Side-chain substitutions in a minibinder against a SpoIIAA-like protein

The target is a SpoIIAA-like protein, possibly one domain of a longer chain. Its site combines helices and loops, with hydrophobic side chains alongside several arginines.

Target sequence: MKPITVDGGKGTVDISAEGVLLLVWNPETVLAADDVHAAISKINEVADGVEYPMLIDITHTRAVTRQAKSAFSTKCAASRIALLGSNPVNRVIANFAMARRTLPCPTRFFASRDEAMAWLLEARRPVA

Starting 63-residue binder: NDNFSPEETEEKYEEYKRIARELSKKYNISYQDLYDSGEEAKRKGMLQRLLDKLKSVLEEYRR

Here is the predicted structure of the unmutated complex.
């Protein structure tokens, strides 16, 4: 599958070879609620009724608005969510935002992509 | 971009850790996550930005 552009053009959705749903935001993007809702809609379309572990890469985003944080509470096709970001200021602020909301699934922050992927994949058992 | 003396950097970091402990208790946030982010901010020269933003968020949530 080729990466699919989120409506509004601020990011892309893809499914990796490992079966992880990847949401990557474009550089210098400010995330508003509409952007998050558009991404969720595209994720649900791509997932087609299947739940996936999900990596959301916000490394290059400039900011996440308060309204975008509220959109994270919307149910989507994720079994787990790893938020990836190298900016420690944004990680602290996002932790506050998430702590004030009920999240639909286990969600954790990572500074390392390798650690995020390891956590996402530990929940997958390809052999039942 | 911080341009602090080593002594000033440690003062800012101790202030950060005090606030982080309080917030961890009040908002049920992992202190380890706050500690790791603080260490990274200290290393990258971003402590003042982190402190300013954190204090602004705290004022907003107190009301």

Target P88, V89, V92, I93 and F96 form the hydrophobic part, while R62, R66, K69, R91 and R100 supply positive charge. Nothing here is measured: the structures are computed, and each effect on binding reflects a prediction model's judgment of the interface. Every candidate modifies the current lead, initially the starting binder, and is compared with it.

The first candidate is E40→Q + L50→P. Binder E40, in helix 2, touches target P88 and forms a salt bridge with R91, while L50, in helix 3, rests on target V89 and V92. The predicted effect is negative, and no reliable pose emerges. Proline probably disrupts the helix, and glutamine gives up the charge pair.

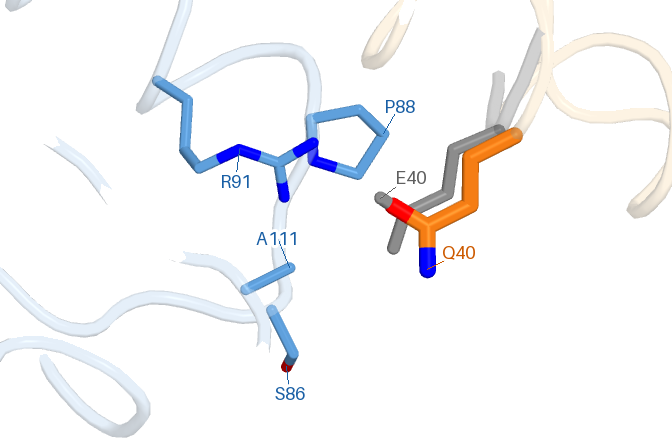
E40→Q on the earlier pose, with the old side chain gray, the new one orange and target S86, P88 and R91 blue. In every panel, a dashed line is a polar contact in that particular model; the discussion ignores those that don't recur across predictions.

L23→I + E40→T alters a helix 1 contact with target F96 along with that same salt bridge. The predicted effect is neutral, so the lead stays. The binder docks differently, with I23 on target V89 and T40 on target F96 and R100.

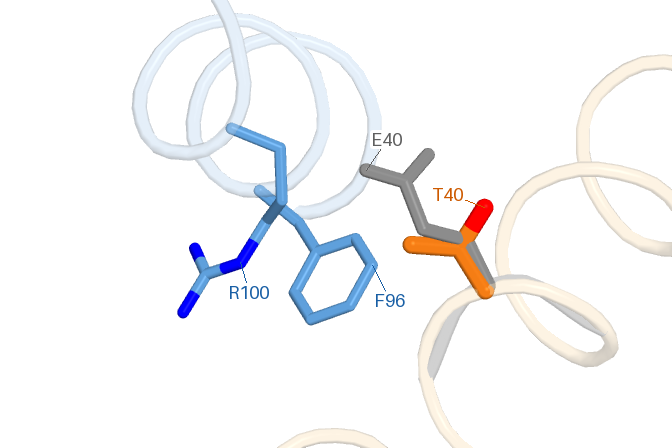
E40→T with target F96 and R100.

In K53→V + E60→K, both in helix 3, the original lysine lies against target V89 and I93, and the glutamate pairs with target R66. The prediction is negative, with no dependable placement. Lysine may repel R66, and valine suits helices poorly.

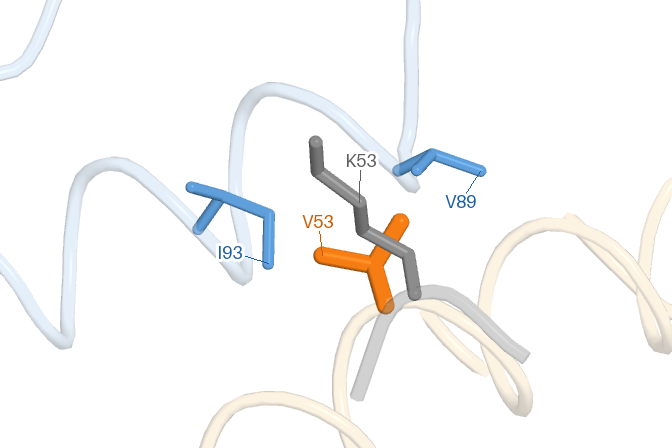
K53→V overlaid near target V89 and I93.

E40→S + L54→M replaces the partner of target R91 and a helix 3 leucine touching target F96. Its predicted effect is negative. The pose is uncertain, perhaps because serine cannot replace the salt bridge and methionine is more flexible than leucine.

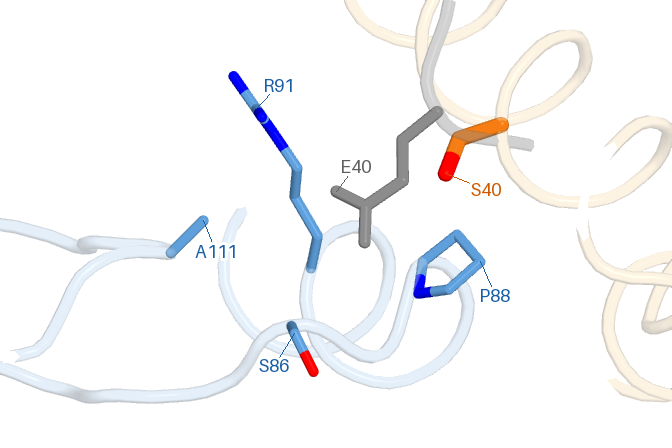
E40→S beside target S86, P88 and R91.

Y27→S + L50→A changes a helix 1 tyrosine on target F96 and the leucine on target V89 and V92. The computed effect is negative, and the binder finds no convincing position. Both shorter side chains likely leave hydrophobic surface uncovered.

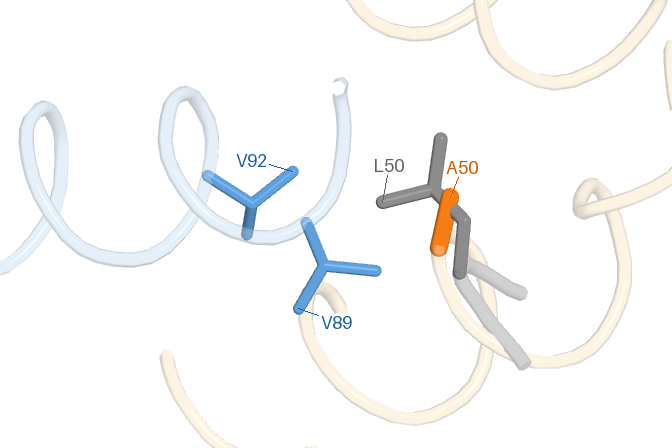
L50→A with target V89 and V92.

Next is S37→F + E60→W. The helix 2 serine hydrogen-bonds to target R91, and the glutamate pairs with target R66. This gives a negative prediction and an unresolved pose, plausibly because bulky rings displace two polar interactions.

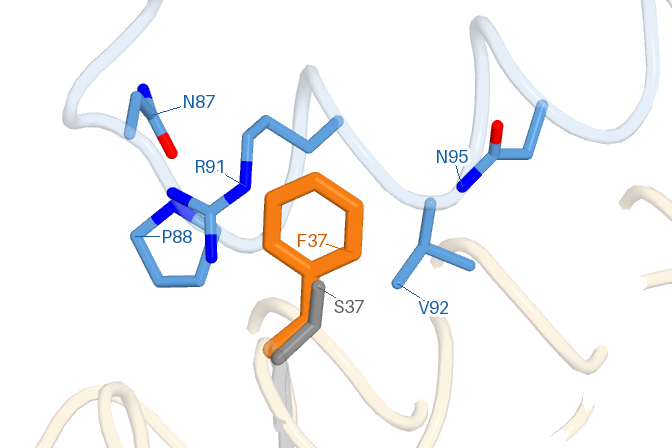
S37→F overlaid near target P88, R91 and V92.

E40→M + A41→L changes helix 2 neighbors that both touch target P88, with E40 also pairing with target R91. Predicted binding is essentially unchanged. The binder shifts, putting L41 on target F96 and leaving M40 without a consistent partner. Neither substitution is kept.

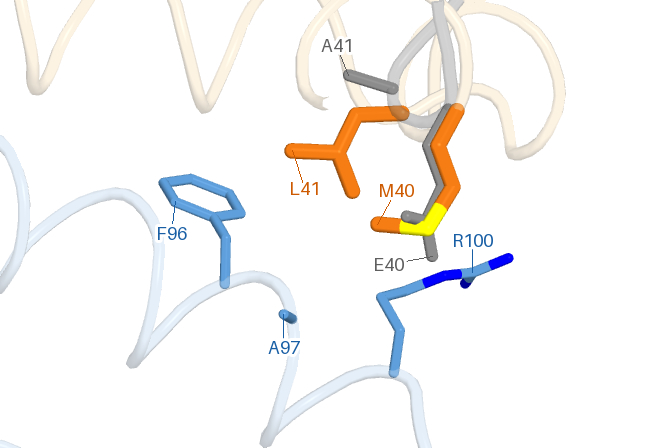
E40→M + A41→L with target F96, A97 and R100.

L34→K + L54→K replaces a helix 2 leucine on target V92 and a helix 3 leucine on target F96. The predicted effect is negative, with no trustworthy docking. Burying charges against nonpolar side chains is the likely cost.

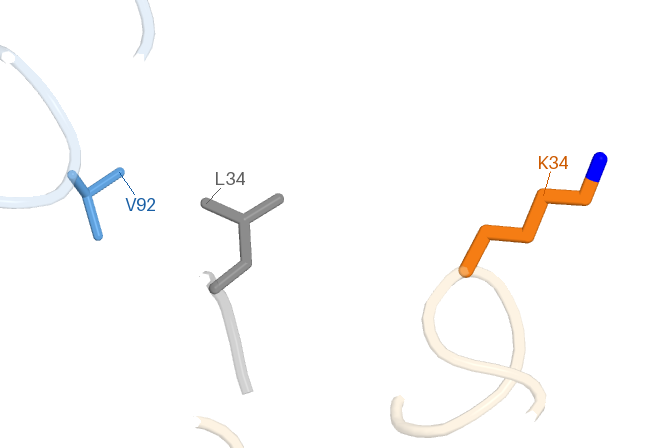
L34→K overlaid near target V92.

K26→I + K53→L swaps a helix 1 lysine with no regular target contact and the lysine on target V89 and I93. The predicted effect is strongly positive, and this becomes the current lead. Binder L53 sits on target V92 and I93, I26 grazes target R100, and M46 gains target N87. Leucine probably suits this hydrophobic patch better, and shedding positive charges may help near the arginines, though neither substitution is tested alone.

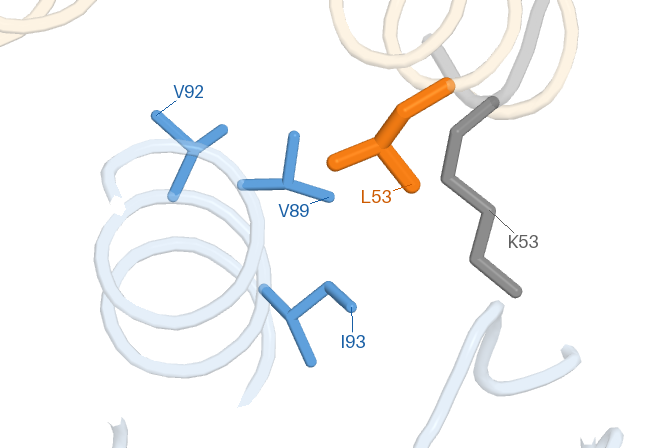
K53→L with target V89, V92 and I93.

I26→K + L50→V changes the isoleucine brushing target R100 and the leucine on target V89 and V92. Here the prediction is negative. K26 has no steady partner, V50 meets target P88 and V89, and binder positions 34 and 50 both lose target V92. Valine may be too short to cover that patch.

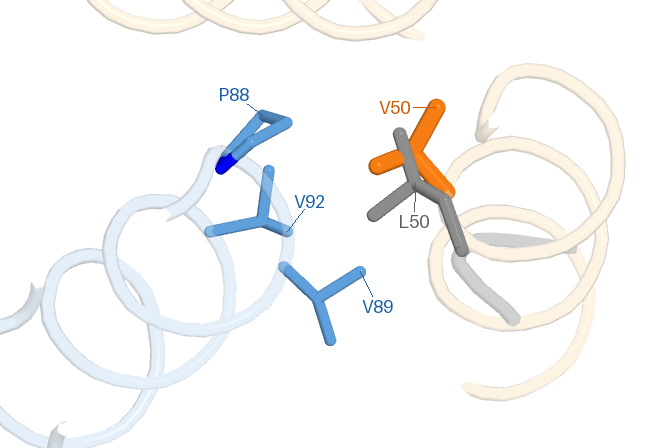
L50→V with target P88, V89 and V92.

I26→K + M46→L combines the same reversion with a change in helix 3, where methionine spans target N87, P88 and V89. A strongly negative effect is predicted. L46 keeps only target P88, K26 is again unengaged, and binder E60 loses its packing against target R66. Branched leucine may lack methionine's reach, although the restored charge could contribute.

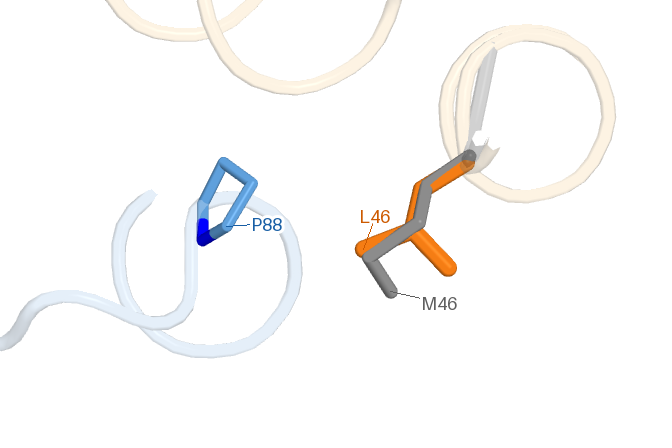
M46→L beside target P88.

In A41→W + L53→A, the original alanine touches target P88, and the leucine covers target V92 and I93. The modelled effect is negative. The pose changes, with W41 on target F96 and R100, and A53 on target V92 alone. Tryptophan may not fit beside P88, while alanine offers less packing surface.

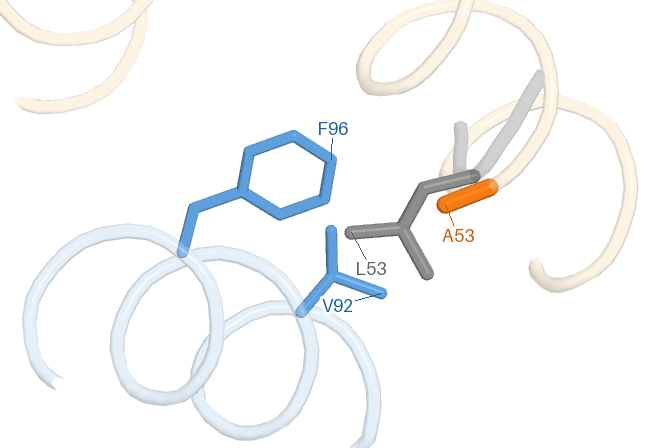
L53→A with target V92 and F96.

Y27→E + M46→F replaces the tyrosine now against target F96, A99 and R100 and the methionine over target N87, P88 and V89. The prediction is neutral, and the lead is unchanged. F46 keeps those contacts, while E27 touches target F96 and forms a salt bridge with target K69. Binder L23 and L34 lose target F96, which may offset that gain.

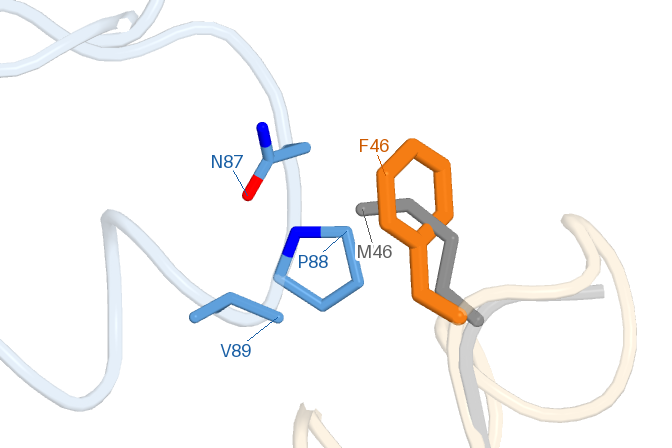
M46→F with target N87, P88 and V89.

I29→V + E60→D shortens a loop residue on target F96 and A99, and a glutamate that now packs against target R66 with a backbone hydrogen bond. Little changes in predicted binding, so neither is carried forward. V29 meets target N95 and F96, while D60 only skims target R66. Preserving each side chain's character probably explains the tolerance.

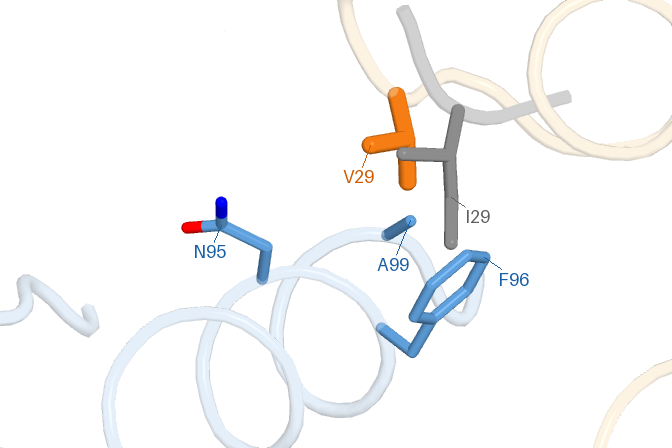
I29→V with target N95, F96 and A99.

L23→V + L54→P replaces two leucines that contact target F96. The predicted effect is strongly negative, and no credible pose remains. Proline in the middle of helix 3 is the likelier culprit, though valine may add to the damage.

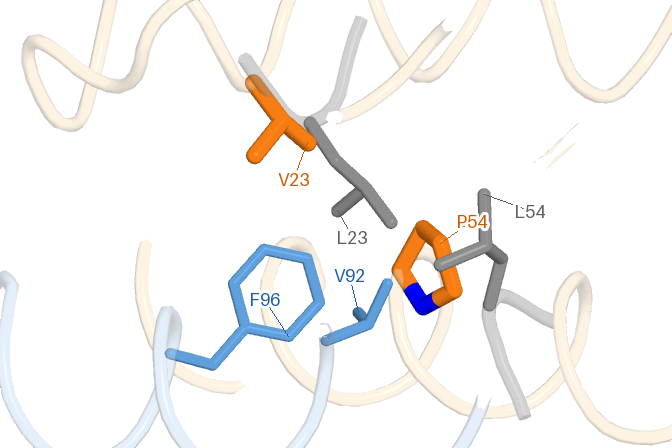
L23→V + L54→P with target V92 and F96.

Y27→L + V57→I changes the tyrosine on target F96, A99 and R100 and a helix 3 valine also on F96. With a positive predicted effect, it becomes the current lead. Both new side chains contact target F96, while binder L23, I29 and L34 lose it. Binder L53, E60 and Y61 gain target A63, T65 and R66, respectively, suggesting that repacking around F96 seats helix 3 better.

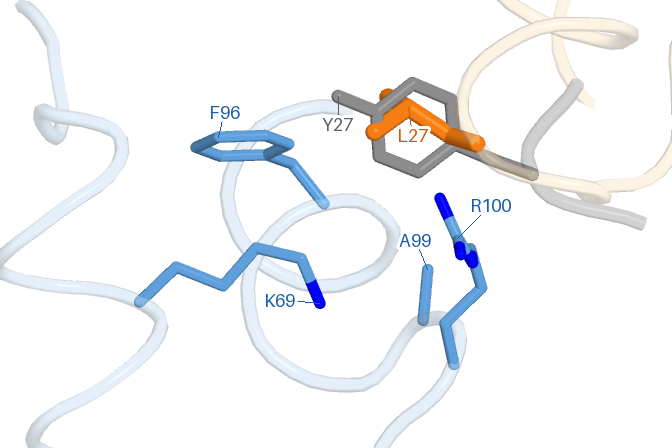
Y27→L with target K69, F96, A99 and R100.

In I29→F + E60→Y, the isoleucine touches target A99, while the glutamate lies against target T65 and R66 and hydrogen-bonds to the latter's backbone. The prediction is strongly negative, without a well-defined complex. The rings may crowd positions where smaller side chains are tolerated.

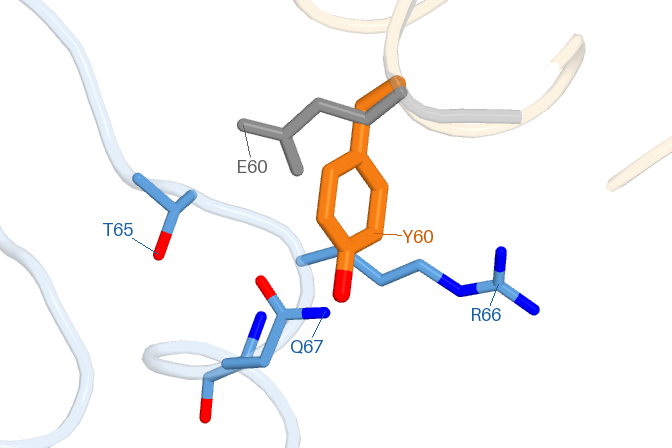
E60→Y overlaid near target T65, R66 and Q67.

N28→G + E60→D changes a loop asparagine on target R100 and that same glutamate. The predicted effect is positive, and both join the current lead. D60 keeps its hydrogen bond and packing with target R66. G28 makes only slight contact with target R100, but binder K25 and L27 gain backbone hydrogen bonds to it, and I29 regains target F96. Glycine may let the end of helix 1 turn toward R100. That fits the neutral prediction for the earlier pair containing E60→D, but the backgrounds differ, so credit remains uncertain.

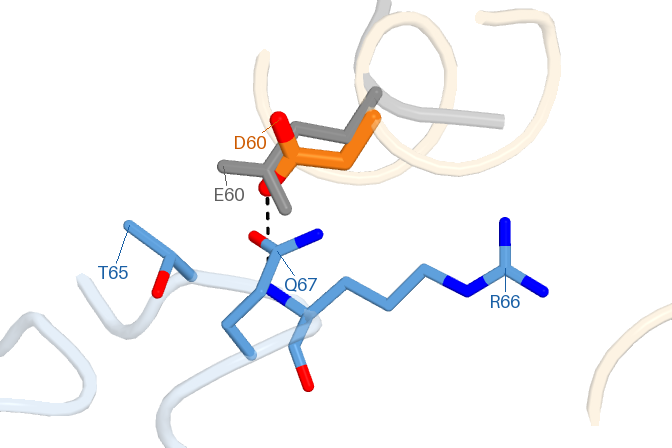
E60→D with target T65, R66 and Q67.

G28→E + L34→W replaces the glycine near target R100 and the leucine on target V92. Its computed effect is strongly negative, and the binder cannot be placed reliably. Glutamate may restrict the loop, and tryptophan may overfill the space beside V92.

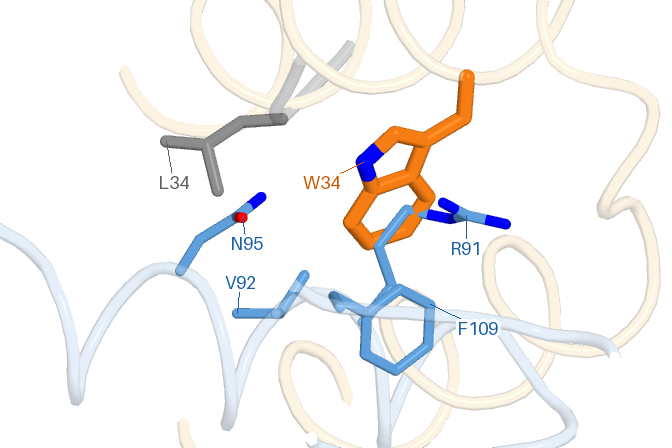
L34→W overlaid near target R91, V92 and N95.

The best design overall carries K26→I + Y27→L + N28→G + K53→L + V57→I + E60→D. Its predicted binding is far better than that of the starting binder, and its interface is modelled with confidence.

Final sequence: NDNFSPEETEEKYEEYKRIARELSKILGISYQDLYDSGEEAKRKGMLQRLLDLLKSILEDYRR

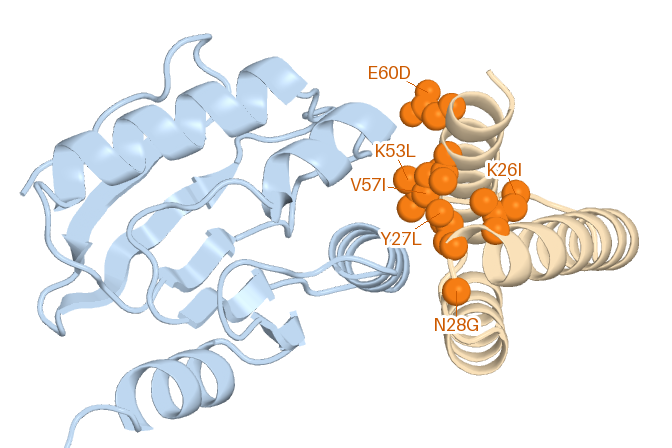
The whole final complex, with the target pale blue, the binder pale orange and side chains that differ from the start as orange spheres.

Against this target, the predictions favor a hydrophobic face built mostly from medium-sized side chains. Binder L34, L50 and L53 together cover target V89, V92 and I93, while binder L27, I29, I57 and Y61 surround target F96. Target P88 is met by binder E40, a small A41 and M46, where phenylalanine also appears tolerated. At the edges, the predictions favor an acidic residue at binder position 60 beside target R66, and a glycine-containing loop after helix 1, with backbone hydrogen bonds from binder positions 25 to 27 to target R100.

They disfavor proline in helix 3, lysine on the hydrophobic face, shorter side chains at binder positions 50 and 53, and large aromatics at 29, 34, 37, 41 and 60. Because the substitutions come in pairs, each of these single-position preferences is an inference.